Editing a minibinder against a Naegleria SAM domain-containing protein

The target is a SAM domain-containing protein from Naegleria.

Target sequence: MFQIEAKPVYKWNYKTLAKWLKYKGYDKKDINILKKDHFNGYIMLTIEVQDLISLGLEPEKAKLILSSLVDLSLKQDGHIEKSFDCEIILPSTPVKSTSSFSFD

Starting binder: SLLDLMSIEEMNEEVKERAEQMLERAKKMFPDLDEEKVEEAKKKIEEVLQKNEEKLKELLAKGQSEEAIRRQRADAQRPIFRIIAELLQ

The two are predicted to dock like this:
Amino acid sequence: MFQIEAKPVYKWNYKTLAKWLKYKGYDKKDINILKKDHFNGYIMLTIEVQDLISLGLEPEKAKLILSSLVDLSLKQDGHIEKSFDCEIILPSTPVKSTSSFSFD
Amino acid sequence: SLLDLMSIEEMNEEVKERAEQMLERAKKMFPDLDEEKVEEAKKKIEEVLQKNEEKLKELLAKGQSEEAIRRQRADAQRPIFRIIAELLQ
């Protein structure tokens, strides 16, 4: 399982994404919805909450899944500040500010 | 009331623009993508967009609700996401 997180989220195929979601304890029904359409890590990092809601996920669960993947992806890029309590969380990009939200 | 033809074109254009942005970003993040596979994916996406436009026009002609038209937009997004996901496998 820890080897899944060693690979960048955007490189995860749909089976890898499903395994990670199971490991994190997400709802099996939601995992199956994503597997049915072969959602991979790249797709999850590019879509928005409304896309998941349209597929049938509950809003709260959709938000949680997307935020968890975005957070992991940011940590993997090495943009997580050392915990000095200040949060020099320097996103690699303004893309951070426009990520899934900009697709609205 | 009923969406006019311009609103339908705007919805379909939004789906198209989003797909193009997703493909452009994918090409940057996956530099080893085979260009033939990218062109094949573009063709499949165009077919989805064409079918979506025909369906939206059909819904408009039948006087269907705004909710039915919005659902058709969501229905078009799903196969596009899958086409892009399979391109990247």

All structures and changes in binding described here are computer predictions, not laboratory measurements.

1. Q: What does S7D/Q89D do to the starting binder? A: This variant is predicted to bind better. Binder position 7 has no steady target contact before or after. At the binder's tip, Gln89 has none either, while Asp89 just brushes the target's Asn13, Tyr14, His38 and Asn40. Such light contacts do not clearly explain the gain. Both edits are kept in the parent sequence, the best design so far, on which further variants are built.

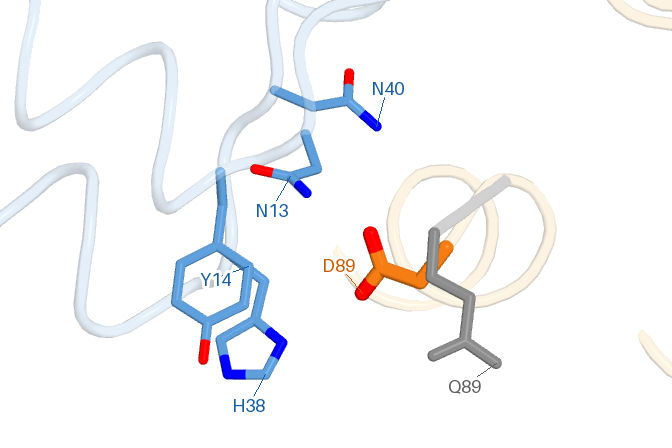
Q89D beside target Asn13, Tyr14, His38 and Asn40, with the old side chain gray, the new one orange and the target's residues blue. Here and below, any dashes link polar atoms that lie close in one sampled model; the description keeps to bonds found in a majority of the models.

2. Q: How does M29Y/R78E/I84A/L88P fare? A: It is predicted to bind far worse, and no reliable complex emerges. In the parent, Met29 and Leu88 rest against target Tyr42, Ile84 against target Ile43, and Arg78 forms a salt bridge with target Asp37. Glutamate could repel that aspartate, alanine offers less hydrophobic surface, and proline tends to break helices, so there are several suspects.

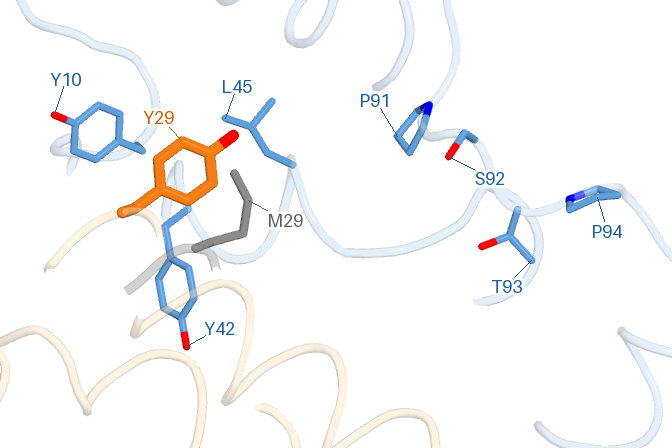
M29Y with target Tyr10, Tyr42 and Leu45.

3. Q: What happens with M29W/F30Q/F81L/R82K? A: Predicted binding is much worse, with no dependable pose. The parent's Met29 and Phe30 cover target Tyr10 and Tyr42, its Phe81 lies against target Phe39, Ile47 and Asp51, and its Arg82 engages target Lys36, Asp37 and His38. Removing both phenylalanine rings may weaken two hydrophobic patches at once, though no edit is tested alone.

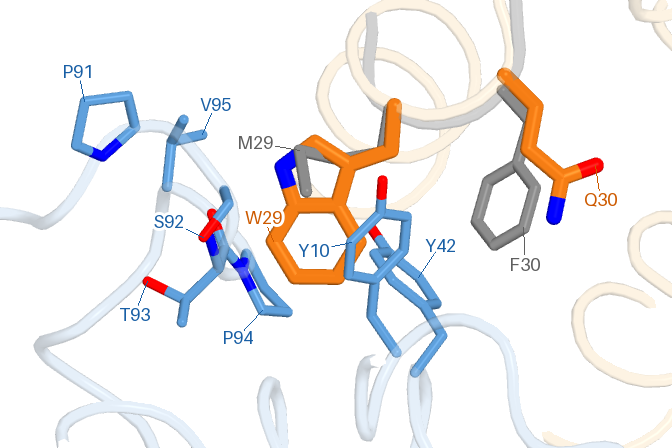
M29W/F30Q near target Tyr10 and Tyr42, with the variant overlaid on the parent's pose.

4. Q: And Q21I/M22E/R25Y/R82T? A: The variant is predicted to bind far worse, in a shifted pose. Binder position 21 stays clear of the target, and Glu22 keeps Met22's backbone hydrogen bond to target Tyr42 while adding contact with target Thr46. However, Tyr25 only grazes Tyr42, where Arg25 packed. Thr82 hardly reaches target Asp37, giving up Arg82's salt bridge and its hydrogen bond to the target's Lys36 backbone. These losses probably outweigh the contacts gained elsewhere.

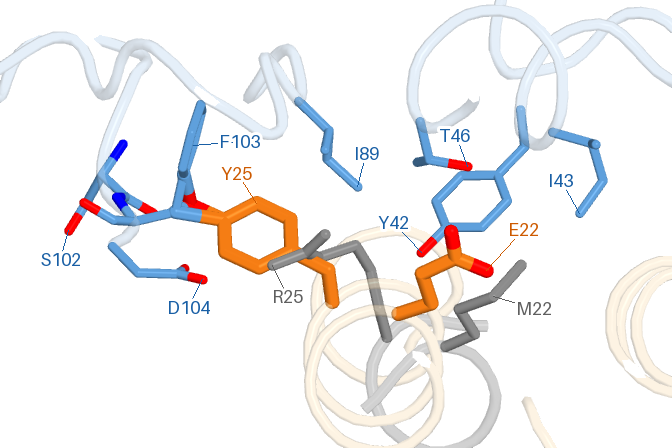
R25Y/M22E with target Tyr42, Ile43 and Thr46.

5. Q: Where does Q21E/A26Q/A85P/E86Q lead? A: It is predicted to bind much worse and cannot be placed confidently on the target. Binder Ala26 sits close against target Tyr42, with a backbone hydrogen bond to it, so glutamine may not fit. Proline could also distort the binder's third helix where Ala85 and Glu86 skim target His38.

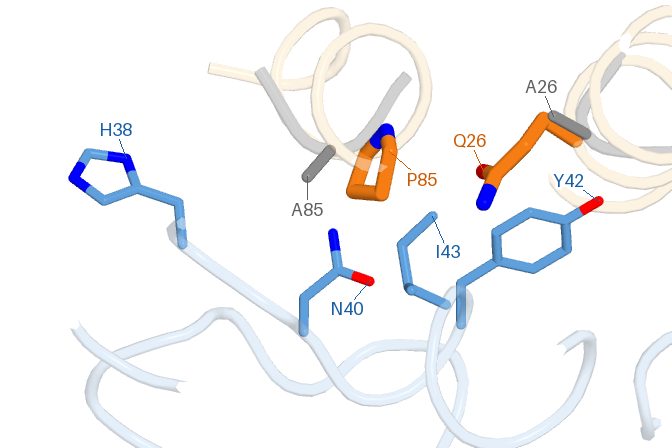
A85P/A26Q near target His38, Asn40, Tyr42 and Ile43, overlaid on the parent's pose.

6. Q: What is the effect of M29L/R78T? A: Predicted binding is about the same, and the parent sequence stays. Leu29 takes over Met29's packing on target Tyr10 and Tyr42, as suits a similar hydrophobic side chain. Thr78 still touches target Leu55 but loses the salt bridge to target Asp37. Arg78 also lies near the target's positive Lys36, so removing its charge may give up an attraction and a repulsion together.

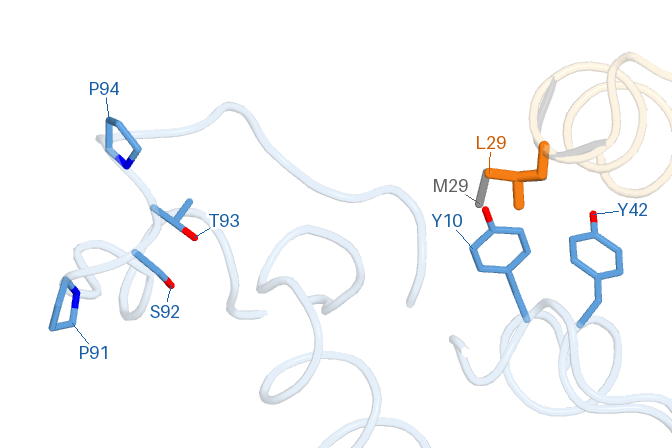
M29L with target Tyr10 and Tyr42.

7. Q: How about R18K/M22W/M29V/R78I? A: This variant is predicted to bind about as well as the parent and is not carried forward. The pose shifts, and binder position 18 switches its salt bridge from target Asp51 to Glu48. Trp22 adds packing on target Thr46, Val29 keeps target Tyr10 but loses Tyr42, and Ile78 lies against target Asp51 and Leu55. Binder Arg82 loses its hold on Lys36 and His38, while new hydrogen bonds form elsewhere. Gains and losses seem to cancel.

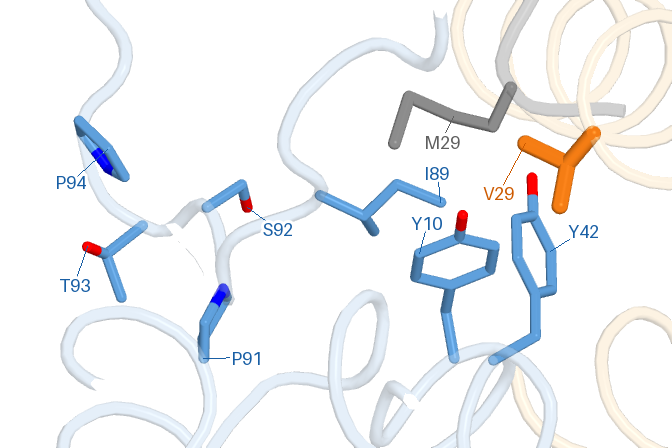
M29V with target Tyr10 and Tyr42.

8. Q: What comes of R18N/R25F/M29E/F81W? A: It is predicted to bind far worse, leaving no trustworthy pose. Asn18 cannot replace Arg18's salt bridge to target Asp51, and Glu29 brings a charge to a site facing the target's Tyr10 and Tyr42 rings. Tryptophan may also be too bulky for the space that binder Phe81 fills.

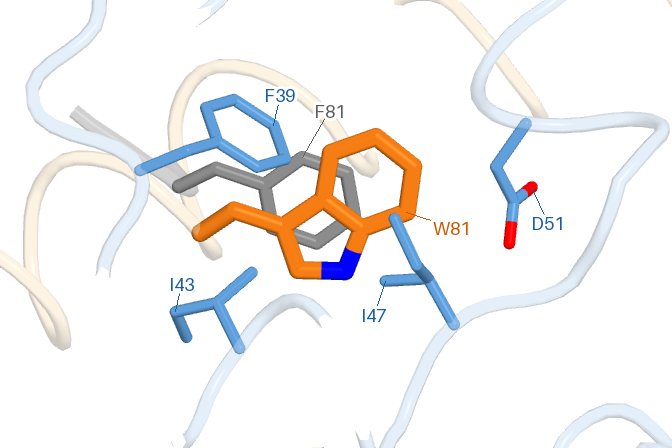
F81W with target Phe39, Ile43, Ile47 and Asp51.

9. Q: What does R25L/A85G change? A: Predicted binding is essentially unchanged, so the parent sequence stands. Leu25 packs on target Tyr42 as Arg25 does, suggesting that this contact does not need a charge. Gly85 replaces Ala85's faint contacts with a backbone hydrogen bond to target Asn40, and binder Arg82 and Asp89 gain hydrogen bonds to target His38 and Asn40, respectively. Glycine's poor helix propensity might offset these gains.

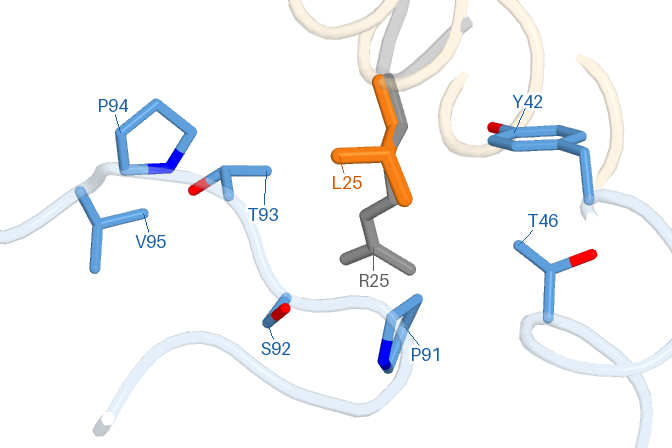
R25L with target Tyr42 and Thr46.

10. Q: What if the edits are A26Y/R78W? A: The variant is predicted to bind far worse, with no convincing complex. Both edits introduce large rings, one where binder Ala26 meets target Tyr42 and one where binder Arg78 meets target Asp37 and Leu55. Crowding is a plausible cause, especially in the space of an alanine, but the two effects cannot be separated.

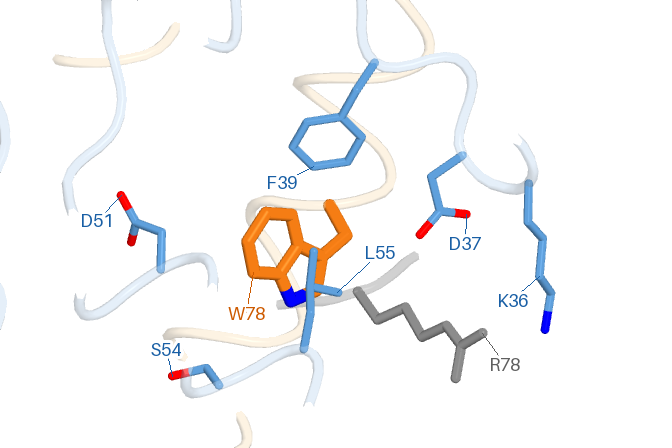
R78W with target Lys36, Asp37 and Leu55.

11. Q: How does R25L/M29L/K37D/F81D turn out? A: Much worse binding is predicted, and the pose moves. Both leucines retain their predecessors' packing and also reach target Leu90, while binder position 37 remains off the interface. Asp81 touches only target Ile43, losing Phe81's contacts with Phe39, Ile47 and Asp51. Since each leucine is tolerated in an earlier variant, the likeliest culprit is F81D, which puts a negative charge on a largely hydrophobic patch beside the target's acidic Asp51.

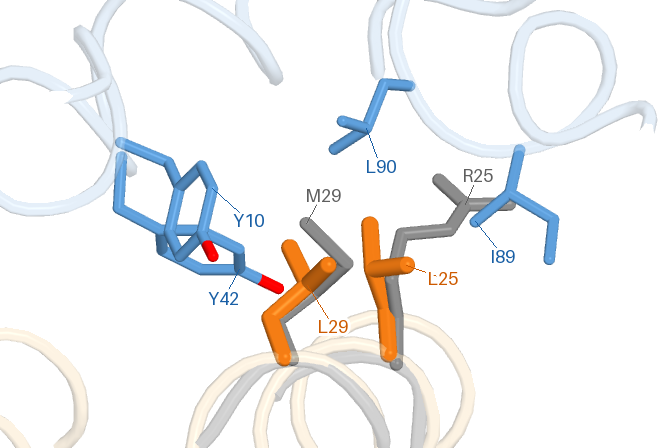
R25L/M29L near target Tyr10, Tyr42 and Leu90, with the parent overlaid on the variant's pose.

12. Q: What follows from R18M/F30Y/A85S/D89N? A: This variant is predicted to bind far worse and yields no reliable pose. Met18 cannot form the salt bridge to target Asp51, and Tyr30 adds a hydroxyl where Phe30 meets target Tyr10 and Tyr42. Binder Ala85 and Asp89 touch the target only lightly in the parent, so their contacts say little about the size of the drop.

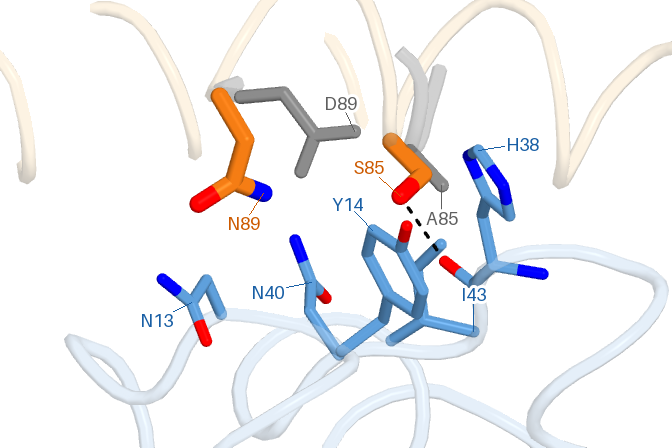
A85S/D89N with target Asn13, Tyr14, His38, Asn40 and Ile43.

13. Q: What does M29D/E86L do? A: It is predicted to bind much worse. Asp29 hydrogen-bonds to target Tyr42 but loses Met29's packing on target Tyr10, while Leu86 packs on target His38, which Glu86 only skims. Meanwhile, binder Met22 and Ala26 lose their backbone hydrogen bonds to Tyr42, and Arg25 no longer rests on it. The aspartate may be drawing that tyrosine away from its other partners.

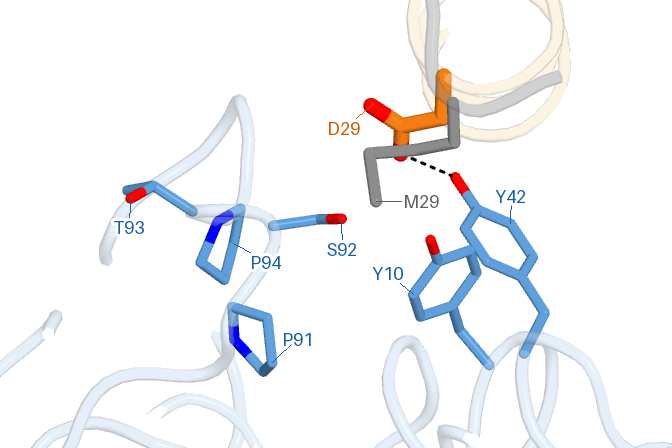
M29D with target Tyr10 and Tyr42.

14. Q: And R18Y/R25S/R78I/R82N? A: The variant is predicted to bind worse, with a shifted pose. Tyr18 hydrogen-bonds to the target's Thr46 backbone, Ser25 to target Tyr42 and Asn82 to the target's Asp37 backbone, while Ile78 keeps contact with target Leu55. The salt bridges that the arginines made to Asp51 and Asp37 are gone, as is Arg25's packing on Tyr42. The new hydrogen bonds apparently do not make up for this.

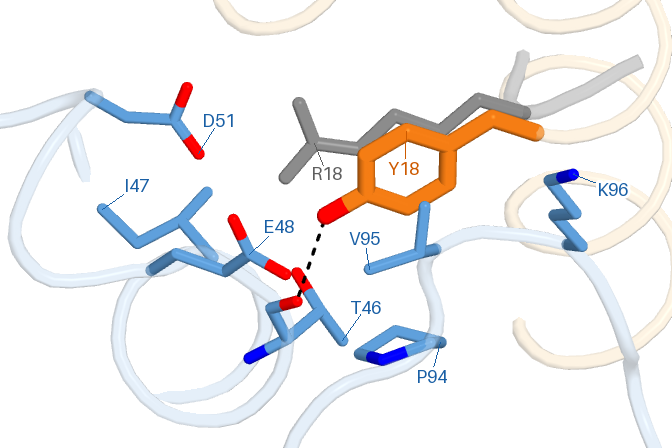
R18Y with target Thr46, Ile47, Glu48 and Asp51.

15. Q: What is the result of R25M/A26N/F81R/R82I? A: Predicted binding is far worse, and the placement is unreliable. Asn26 may crowd target Tyr42, Arg81 brings a charge to the target's Phe39 and Ile47 patch, and Ile82 cannot reproduce Arg82's polar contacts with target Lys36 and Asp37. Any of these could contribute.

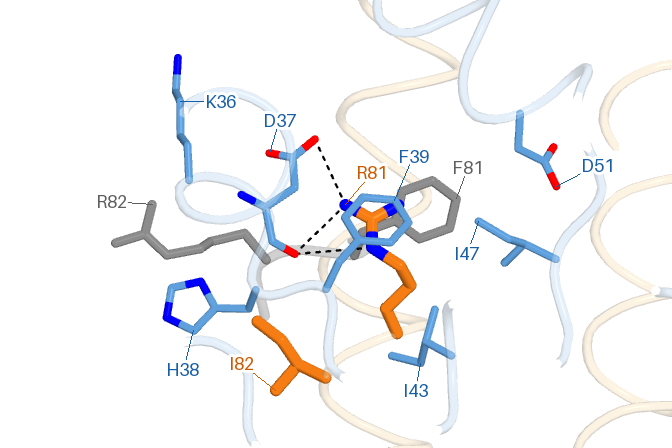
F81R/R82I with target Lys36, Asp37, His38, Phe39, Ile47 and Asp51.

16. Q: How does E10Q/E17S/R78T/E86D fare? A: It is predicted to bind better and becomes the parent sequence. Binder positions 10 and 17 make no steady target contact before or after. Thr78 packs on target Asp37 and Leu55 without placing a positive charge near Lys36. Asp86 hydrogen-bonds to target His38, which the longer Glu86 only grazes. Binder Arg82 also gains a hydrogen bond to His38, and the Ala85 backbone one to target Asn40. This network may explain the gain, although no edit is isolated and similar bonds bring no benefit in variant 9.

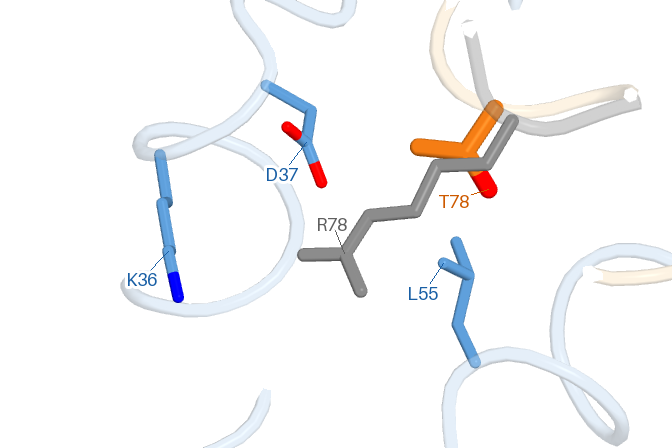
R78T with target Lys36, Asp37 and Leu55.

17. Q: What happens with F30Y/I84V/A85L/L88H? A: This variant is predicted to bind far worse than the new parent, with no dependable pose. Binder Ala85 now sits close to target Asn40 and Ile43, probably leaving little room for leucine. Val84 offers less surface to Ile43, and Tyr30 and His88 add polar groups where Phe30 and Leu88 pack on target Tyr42.

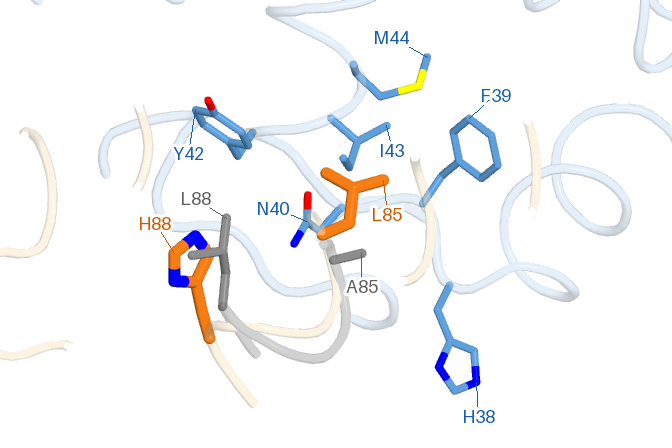
A85L/L88H near target Asn40, Tyr42 and Ile43, overlaid on the parent's pose.

18. Q: What about F81Y/D86N/L88F/D89Y? A: Much worse binding is predicted, along with a shift in pose. Tyr81 gains a hydrogen bond to target Asp51 but loses Ile43, and Phe88 keeps target Tyr42 while adding Asn40. Asn86 loses the hydrogen bond to target His38. Tyr89 packs on target Tyr14 and His38, giving up Asp89's hydrogen bonds to Asn40 and the Tyr14 backbone. Binder Arg82 loses hydrogen bonds too, so the unravelling of this polar network probably outweighs the added contacts.

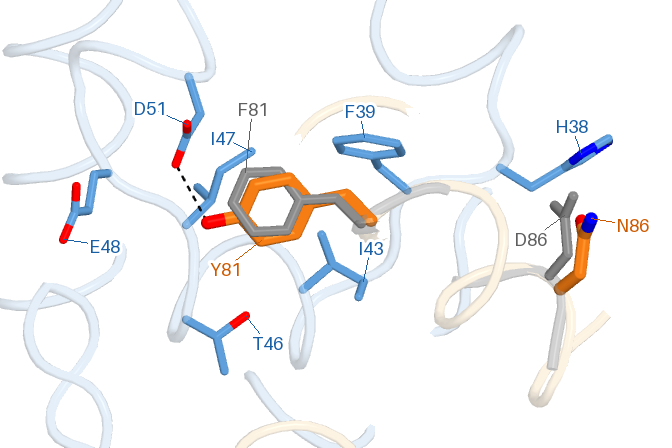
F81Y/D86N near target His38, Phe39, Ile47 and Asp51, with the parent overlaid on the variant's pose.

The best design is variant 16, which carries S7D/E10Q/E17S/R78T/E86D/Q89D. It is predicted to bind far better than the starting binder, with a confidently modelled interface.

Final binder: SLLDLMDIEQMNEEVKSRAEQMLERAKKMFPDLDEEKVEEAKKKIEEVLQKNEEKLKELLAKGQSEEAIRRQRADAQTPIFRIIADLLD

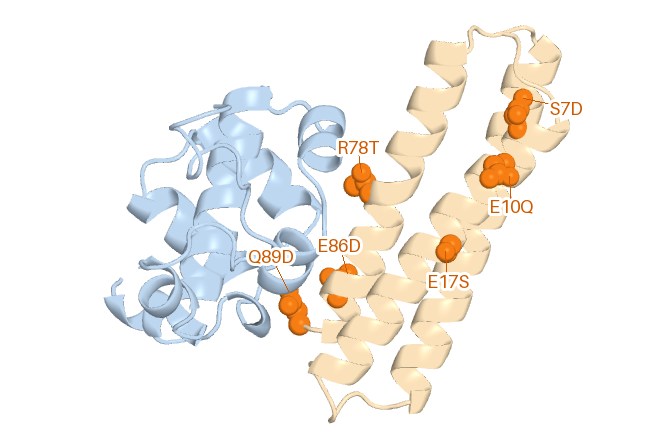
The final complex, with the target pale blue, the binder pale orange and side chains that differ from the start as orange spheres.

What does this target want from a binder? Since every variant combines edits, the lessons for single positions are inferences. The predictions favor enclosing target Tyr42 with binder positions 22, 25, 26, 29, 30 and 88, including backbone hydrogen bonds from 22 and 26. They favor a small alanine at 26, phenylalanine at 30, leucine at 88 and an aliphatic side chain at 29, while 25 can be arginine or leucine. On the target's Phe39, Ile43 and Ile47 patch, they favor binder Phe81 backed by Ile84. Every variant replacing Phe81 is predicted to bind far worse.

Around these patches, the predictions favor a positive side chain at binder position 18 for target Asp51 or Glu48, and Arg82 for target Lys36, Asp37 and His38. A small residue at 85 and aspartates at 86 and 89 suit the target's His38 and Asn40 loop, and threonine serves at 78 without a salt bridge. They disfavor charge at 81, acids or large rings at 29, bulk at 26 or 85, and proline in the third helix.